# Side-chain replacements in a minibinder against ComFB

Target, the competence protein ComFB from Actinomycetes: MESADYLKRIDSLENEVASLKDVLLTLVGCVQYSADKPYDAYLCRMFLSNTERVNLTLILGGITTRLKGEKHSAKPKAPLADNASLMAAYDDEPMSVPEAIDLLSQVVGSANAAGVLTAFNQQYQNGLEFG

Starting minibinder, 72 residues: RRRRRRRRVVLDLEVGGKTYRLRIPLSPSNPPSDPPFALRQIKPYLSDFDETDAEDFLEFMADMGLITYERL

The two are predicted to dock like this:
Amino acid sequence: MESADYLKRIDSLENEVASLKDVLLTLVGCVQYSADKPYDAYLCRMFLSNTERVNLTLILGGITTRLKGEKHSAKPKAPLADNASLMAAYDDEPMSVPEAIDLLSQVVGSANAAGVLTAFNQQYQNGLEFG
Amino acid sequence: RRRRRRRRVVLDLEVGGKTYRLRIPLSPSNPPSDPPFALRQIKPYLSDFDETDAEDFLEFMADMGLITYERL
């Protein structure tokens, strides 16, 4: 009885989440070509947790520094140092575009890797340069 | 409204019984203001960190020039 009650609650929550995702995808359709926030628009389809979103943003920052041939101002510390993909993004060696795509594929899957990198660079080019 | 100005976002975080005041510069000049990922995401991101890990994260962010912070 108690287990059946929990299953009903789980099913209801899953239906509500599905409805919210549908509304969100509709809104993404309205804003997906925004020149101002292409990275945020891209992320709306990915349904990342807050932790995953922060980690991805830090990884993209590290990758972008290496793609530009610049040096990192700092290295991740604990607990970030336990994240292998994040540590790889903050290596010192220059990174090629194929290497960046390979790393991002491990984080967000091969279908999203190039798109998320492109969207990030479009949105944060001035922010990363602080221009 | 067409003013060009720099703003900082100030927020207070409580971790392990200590309070930290963060100052986060907004990116200049894009008319829809969009701070770096930090303003709305740092508080919940750090919610599970102990104090040492939170200070290490804040120091990493500060060393990258993305924030300044002080312990209150």
């Amino acid at each position: 009885m108690e287990s059946a009650d929990y299953l009903k609650r789980i099913d209801s929550l899953e239906n509500e989440v599905a409805s919210l995702k549908d509304v969100l995808l509709t809104l993404v359709g309205c804003v997906q070509y925004s020149a101002d926030k292409p990275y945020d628009a891209y992320l709306c389809r990915m349904f990342l947790s807050n932790t995953e979103r922060v980690n991805l943003t830090l990884i993209l920052g590290g990758i972008t520094t290496r793609l530009k041939g610049e040096k990192h101002s700092a290295k991740p510390k604990a607990p970030l140092a336990d994240n292998a993909s994040l540590m790889a993004a903050y290596d010192d060696e220059p990174m090629s575009v194929p290497e960046a795509i390979d790393l991002l594929s491990q984080v967000v899957g091969s279908a999203n890797a190039a798109g998320v990198l492109t969207a990030f660079n479009q949105q944060y080019q001035n922010g990363l340069e602080f221009g | 409204r067409r003013r060009r100005r720099r703003r900082r976002v100030v927020l207070d975080l409580e971790v392990g019984g200590k309070t930290y005041r963060l100052r986060i510069p907004l990116s200049p000049s894009n008319p829809p203001s969009d701070p770096p990922f930090a303003l709305r995401q740092i508080k919940p991101y750090l919610s599970d960190f102990d104090e040492t890990d939170a200070e290490d994260f804040l120091e990493f962010m500060a060393d990258m020039g993305l924030i300044t912070y002080e312990r209150l």

The site on ComFB includes a helical face from Asn50 to Leu58 and a stretch from Ser73 to Leu80, with Tyr90 nearby. The binder meets the helical face with Phe37, in a loop, and with Gln41, Pro44 and Tyr45 of its first helix. Its second helix lays Phe57, Phe60 and Met64 against the other patch. Target Lys37, Asp40, Gln123 and Tyr124 lie beside the binder loop that carries Asp34.

Every structure and every effect on binding described here comes from computation, not experiment. Each candidate is made from the working design, the best so far, and compared with it.

## 1. D34E and F57G

With D34E and F57G, the binder is predicted to hold the target far less firmly. Binder Asp34 originally lies against target Lys37, near the like-charged Asp40, while binder Phe57 covers target Leu80. The candidate cannot be placed reliably on ComFB. Glycine removes a nonpolar contact and may loosen the second helix, though the longer acid could also contribute. Neither replacement is kept.

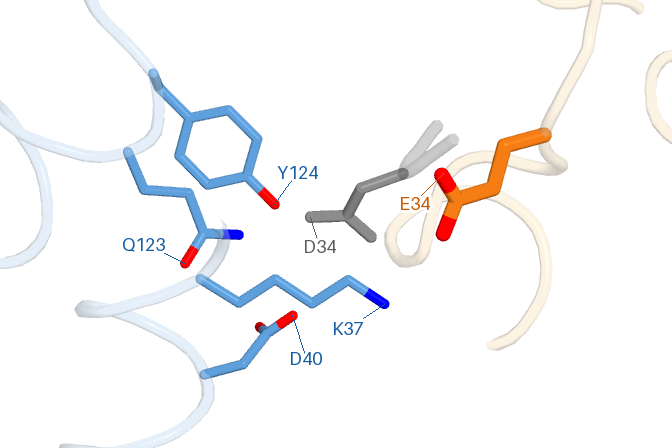
D34E, overlaid on the earlier pose, with the old side chain in gray, the new one in orange, and target Lys37, Asp40, Gln123 and Tyr124 in blue. These views use one predicted model apiece and draw its polar contacts as dashes; the discussion ignores those that don't recur across predictions.

## 2. P36A and F60W

Carrying P36A and F60W, the candidate is expected to be a much weaker binder than the working design. Binder Pro36, in a loop, grazes target Tyr124, whereas binder Phe60 nestles among target Ala74, Lys75, Pro76, Leu80 and Tyr90. No dependable arrangement emerges after the change. A more flexible loop, a bulkier ring or both could be responsible, and the pair is dropped.

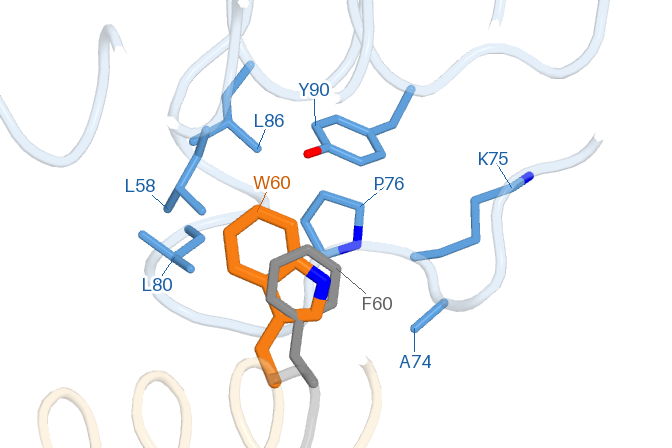
F60W among target Leu58, Ala74, Lys75, Pro76, Leu80 and Tyr90.

## 3. F37Y and F49W

F37Y with F49W seems to diminish predicted affinity sharply. Both positions are in binder loops, with Phe37 resting on target Val54, Thr57 and Leu58, and Phe49 on target Pro79. The new contacts are uncertain. Burying a tyrosine hydroxyl on a largely nonpolar face may be costly, but its effect cannot be separated from that of the tryptophan. The working design is unchanged.

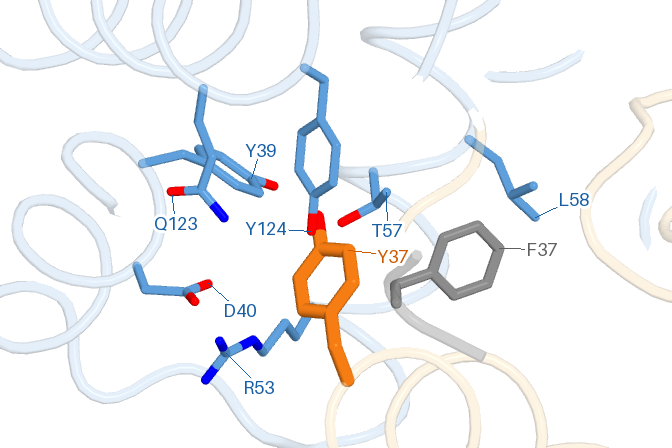
F37Y, overlaid on the earlier pose, near target Arg53, Thr57, Leu58 and Tyr124.

## 4. F60I

With F60I, the modelled binder holds the target much less firmly. This lone replacement in the second helix removes the ring that spans target Ala74 to Pro76, Leu80 and Tyr90, and leaves no trustworthy binding mode. Isoleucine is shorter and branches near the backbone, so it probably cannot fill the same space. Binder Phe60 stays.

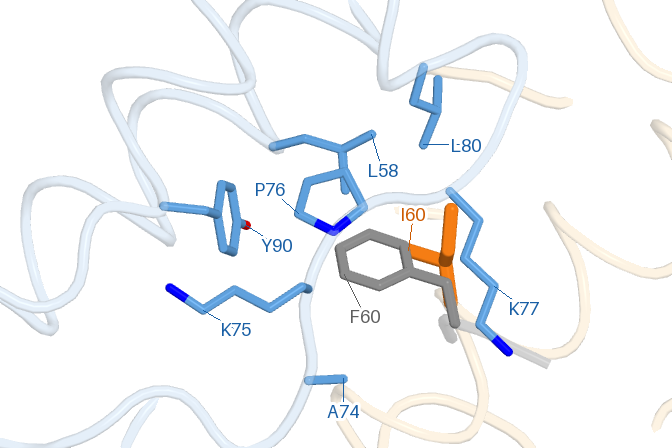
F60I, overlaid on the earlier pose, facing target Ala74, Pro76, Leu80 and Tyr90.

## 5. P35L

Carrying P35L, the candidate is predicted to be a far weaker binder, and it is set aside. Binder Pro35 only brushes target Tyr124, so direct contact does little to explain why the complex becomes ill-defined. Proline restricts the backbone, and it may hold this loop in a shape that leucine does not maintain.

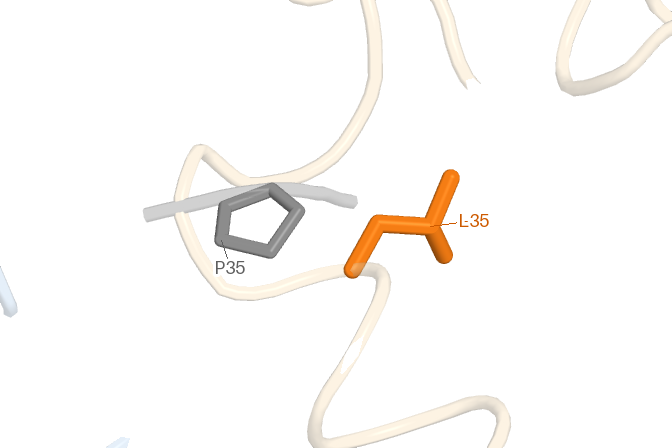
P35L, with no target residue close enough to be drawn.

## 6. F37L and F60I

F37L with F60I appears to reduce computed affinity greatly. The binder loses one ring from the target's helical face and another from the patch around target Pro76, and its position becomes uncertain. Because F60I alone already causes a large loss, this candidate says little about leucine at binder position 37. Both replacements are discarded.

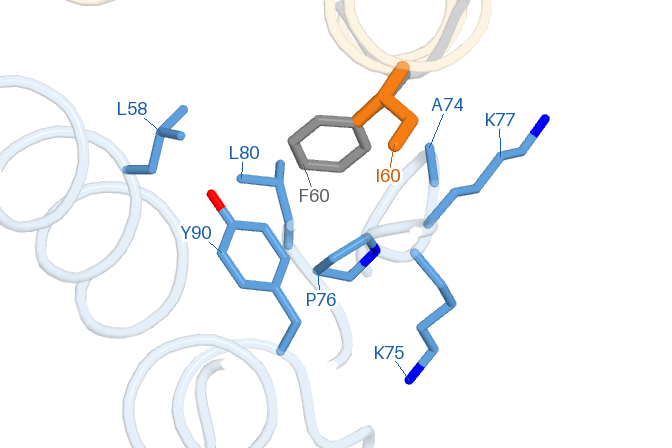
F60I, overlaid on the earlier pose, beside target Leu58, Pro76, Leu80 and Tyr90.

## 7. P44V and F60Y

With P44V and F60Y, the binder is expected to grip the target far less firmly. Pro44, in the binder's first helix, originally touches target Asn50, but the candidate's own contacts cannot be assigned. Valine may alter that helix, while tyrosine brings a hydroxyl into the mostly nonpolar surroundings of binder position 60. Either could matter, and neither is retained.

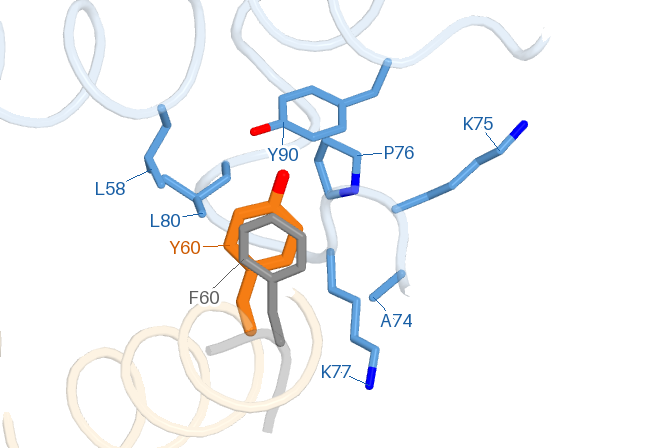
F60Y with target Leu58, Ala74 to Lys77, Leu80 and Tyr90.

## 8. E14Q

Carrying E14Q, the candidate is predicted to be a much stronger binder, and it becomes the working design. Position 14 lies in the binder's first strand and makes no lasting target contact as either glutamate or glutamine. The binder nevertheless shifts on ComFB, and its Gln41 now rests against target Asn50. Removing a negative charge may act indirectly, through the fold or its electrostatics, but the contacts alone do not explain so large a gain.

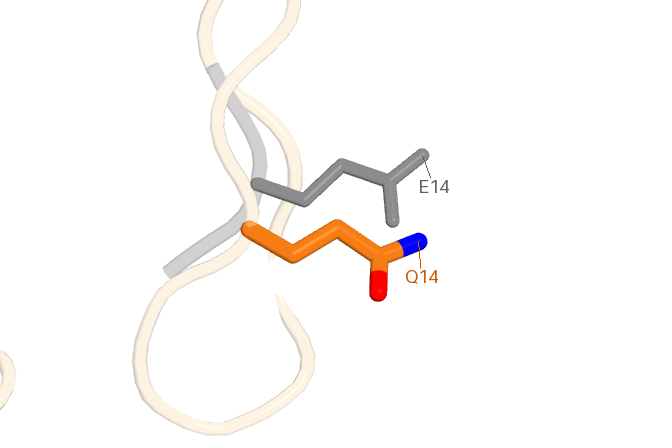
E14Q, with no target residue near enough to appear.

## 9. D56G and F60M

D56G with F60M seems to cut predicted affinity severely. In the working design's second helix, Asp56 lies against target Lys77, and Phe60 now reaches target Leu58 as well as its earlier partners. The candidate has no convincing placement. Glycine may destabilize the helix, and flexible methionine may be a poor substitute for a flat ring. The pair is not carried forward.

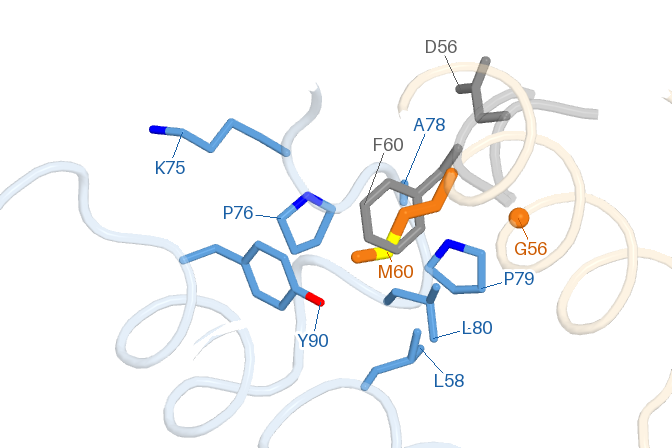
F60M and D56G near target Leu58, Lys75, Pro76, Pro79, Leu80 and Tyr90.

## 10. P36R

With P36R, the binder is computed to hold the target much less firmly. Binder Pro36 sits against target Tyr124 and Leu128 in the working design, whereas arginine finds no stable partner. The binder moves: its Phe37 leaves target Leu58, its Gln41 trades packing against target Asn50 for Val54, and its Pro44 meets target Asn50. The compact proline ring probably both fits this nonpolar surface and steadies the loop, and it stays.

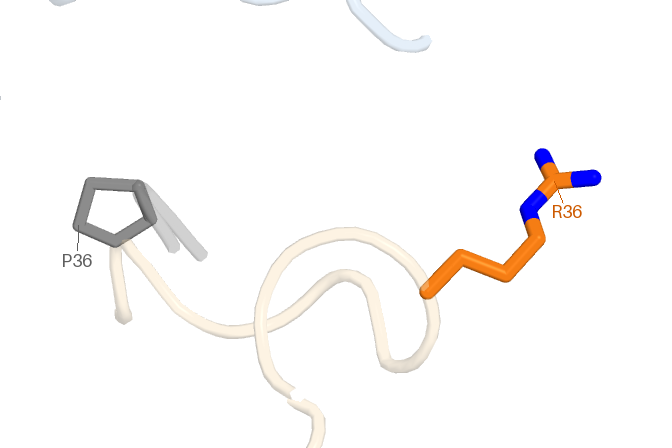
P36R, with the old binder overlaid on the new pose and no target residue close enough to be drawn.

## 11. F37Q and F60Y

Carrying F37Q and F60Y, the candidate is expected to bind far more weakly than the working design. Both replacements add polar groups where binder rings meet target Leu58 and its neighbours, and no reliable complex results. This second loss involving F60Y is consistent with a poorly accommodated hydroxyl, although neither candidate tests it alone. Both replacements are dropped.

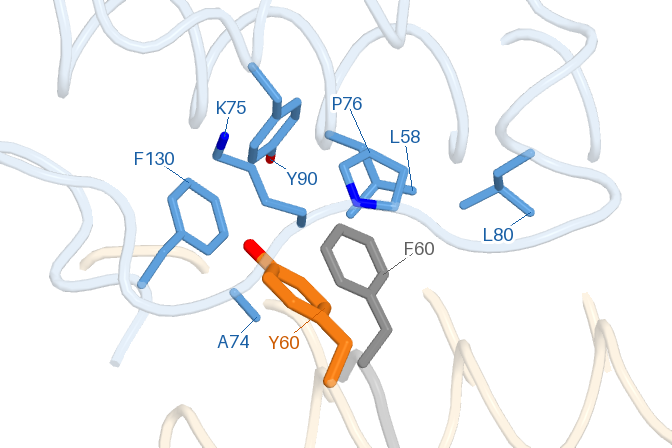
F60Y, overlaid on the earlier pose, near target Leu58, Pro76, Leu80, Tyr90 and Phe130.

## 12. F37V and L66V

F37V with L66V seems to enhance predicted affinity, and both enter the working design. Each shrinks a side chain in a binder loop. Val37 keeps target Thr57 but gives up Val54 and Leu58, and Val66 only skims target Phe130, which leucine contacts more fully. Meanwhile, binder Gln41 gains a hydrogen bond to target Asn50 and a contact with target Val54. The reduced bulk may let the first helix seat better, though neither replacement can be credited individually.

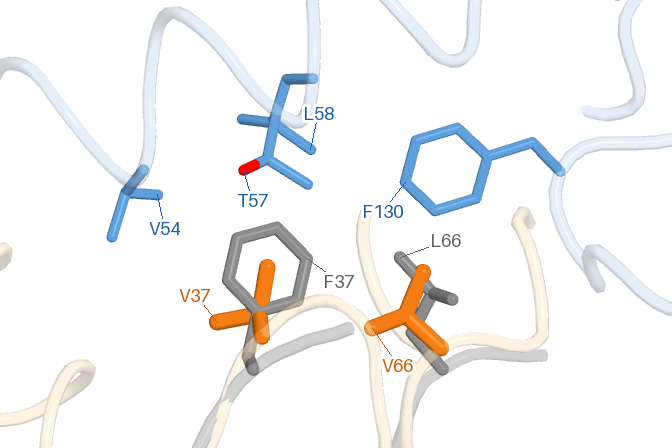
F37V and L66V with target Val54, Thr57, Leu58 and Phe130.

## 13. P28M and F60R

With P28M and F60R, the binder's predicted hold on the target is far weaker. Binder Pro28 is a loop residue without persistent target contact, while binder Phe60 is surrounded by target residues. The candidate's placement is unresolved. Putting a charge between target Leu58 and Leu80, near target Lys75, is the likelier cause, although losing the proline may contribute. Neither is kept.

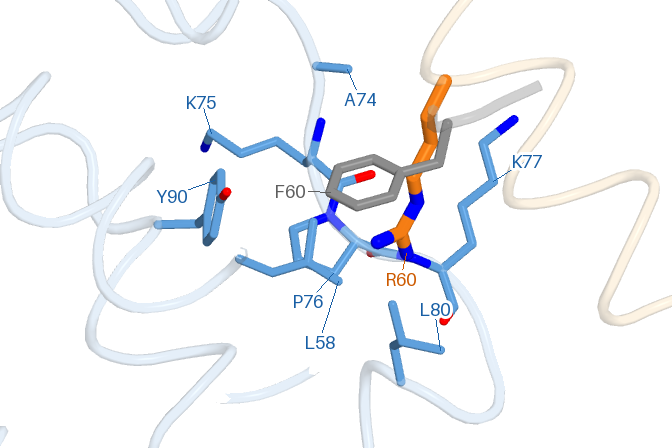
F60R, overlaid on the earlier pose, among target Leu58, Lys75, Pro76, Lys77, Leu80 and Tyr90.

## 14. P44D and V66R

Carrying P44D and V66R, the candidate is predicted to be a weaker binder than the working design. Binder Asp44 forms a hydrogen bond to target Asn50, which proline hardly reaches, and binder Arg66 loses the faint contact with target Phe130. The binder shifts, bringing its Asn30 onto target Tyr124. However, binder Asp34 loses a salt bridge to target Lys37, and binder Pro36 and Val37 leave target Tyr124 and Thr57, respectively. These loop losses appear to outweigh the new bond, and the pair is dropped.

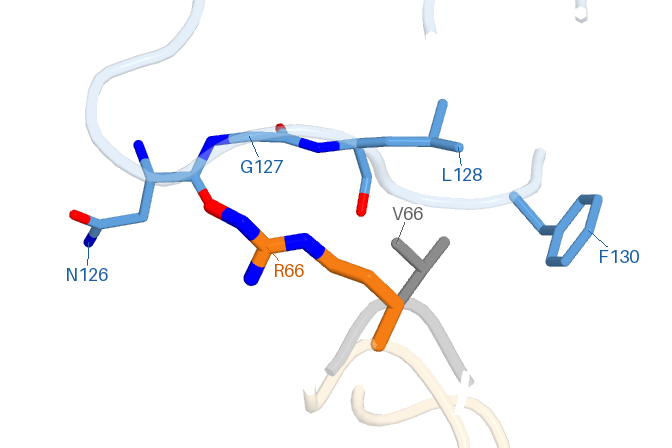
V66R beside target Asn126, Gly127, Leu128 and Phe130.

## 15. F60W and V66R

F60W with V66R appears to lower modelled affinity steeply. The pair enlarges the binder ring facing target Pro76 and Leu80 and puts a charge in the binder loop near target Phe130. The resulting complex is too uncertain for its contacts to explain the loss, and the working design stands.

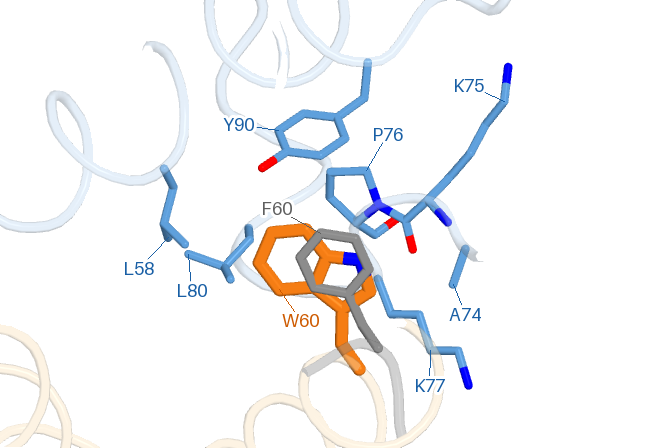
F60W surrounded by target Leu58, Ala74 to Lys77, Leu80 and Tyr90.

## 16. F49W and V66R

With F49W and V66R, the binder is predicted to hold the target more firmly, and both are carried forward. Binder Trp49 covers target Pro79 and Leu80, as phenylalanine does, but with a broader ring. Binder Arg66 has no consistent partner.

Elsewhere, binder Pro31 meets target Tyr124, binder Asp34 hydrogen-bonds to target Gln123, and binder Asp63 gains a backbone hydrogen bond with target Ser73. Salt bridges from binder Asp34 and Glu59 to target Lys37 and Lys77 disappear, as does a hydrogen bond from binder Gln41 to target Asn50. The broader ring plausibly helps, but both replacements also occur in weaker candidates, so their value may depend on the accompanying residues.

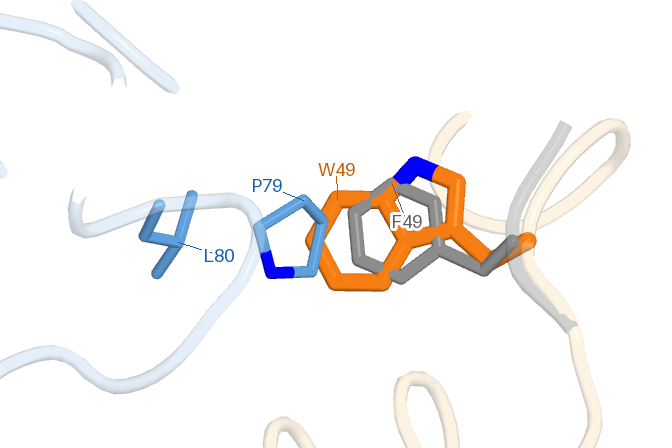
F49W against target Pro79 and Leu80.

## 17. R4E and M64E

Carrying R4E and M64E, the candidate is expected to be a much weaker binder. Binder Arg4, in a loop, has no regular target contact, whereas Met64 in the second helix leans on target Tyr90. No credible placement remains. Glutamate probably suits that aromatic surface less well than methionine, though the charge reversal at position 4 could also act indirectly. Neither is adopted.

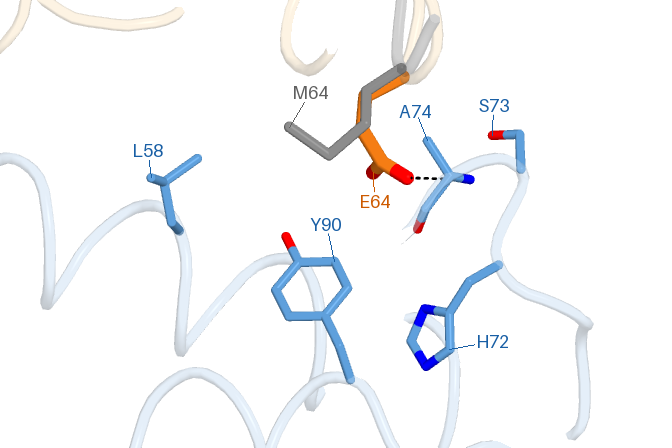
M64E near target Leu58, His72, Ser73, Ala74 and Tyr90.

## 18. F60W

F60W seems to leave predicted affinity about intact, so the working design keeps Phe60. Tryptophan retains all of phenylalanine's partners and adds hydrogen bonding to the backbone of target Ala74 and Lys75, while binder Glu59 regains its salt bridge with target Lys77. These additions bring no clear benefit. This candidate differs from the much weaker candidate 15 only by binder Trp49, which suggests that position 49 influences whether the larger ring is tolerated.

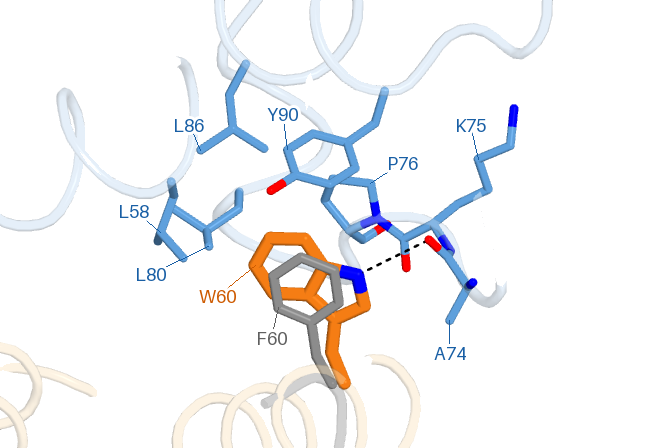
F60W beside target Leu58, Ala74, Lys75, Pro76, Leu80 and Tyr90.

## 19. Q41E and D56L

With Q41E and D56L, the modelled binder holds the target far less firmly. Binder Gln41 lies against target Asn50 and Val54, with a backbone hydrogen bond to the former, and binder Asp56 meets target Lys77. The new contacts cannot be established. One replacement may partly bury a charge and the other removes an acid beside a lysine, so either could be costly. Both are discarded.

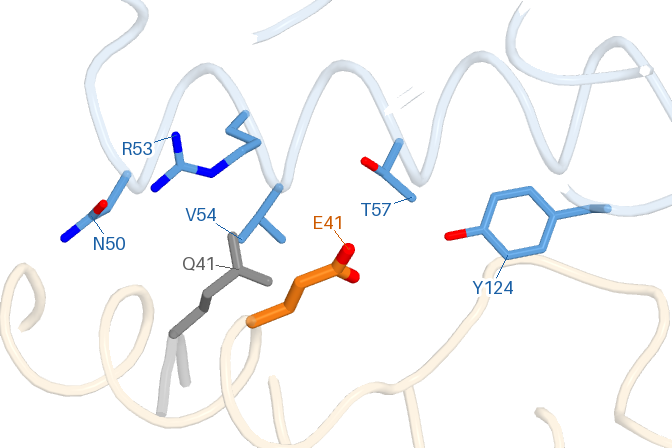
Q41E with target Asn50, Arg53, Val54, Thr57 and Tyr124.

## The final design and what ComFB favors

Candidate 16 is the best design overall. It carries E14Q, F37V, F49W and L66R relative to the start and is predicted to bind far more strongly.

Final sequence: RRRRRRRRVVLDLQVGGKTYRLRIPLSPSNPPSDPPVALRQIKPYLSDWDETDAEDFLEFMADMGRITYERL

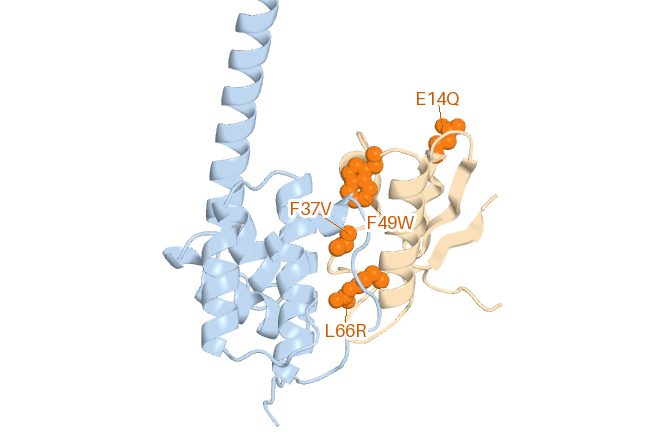
The whole final complex, with the target in pale blue, the binder in pale orange and the side chains that differ from the start as orange spheres.

The predictions favor an aromatic anchor at binder position 60, among target Leu58, Ala74 to Pro76, Leu80 and Tyr90. Phenylalanine serves throughout, and tryptophan matches it only in the final background. Around it, binder Trp49, Phe57 and Met64 supply broad nonpolar surfaces for target Pro79, Leu80 and Tyr90, with binder Asp56 beside target Lys77.

On the target's helical face, the favored binder places a small nonpolar Val37 against Val54 and Thr57, a neutral Gln41 against Asn50, and Tyr45 in a hydrogen bond with Asn55. The predictions also favor binder prolines at positions 35 and 36, near target Tyr124, and glutamine over glutamate at binder position 14, outside the interface.

The clearest changes to avoid in the binder are isoleucine at 60, leucine at 35 and arginine at 36, each predicted to be costly alone. Glycine in the second helix, acids at 41 or 64, and tyrosine, methionine or arginine at 60 also look unfavorable, although that evidence comes only from paired replacements.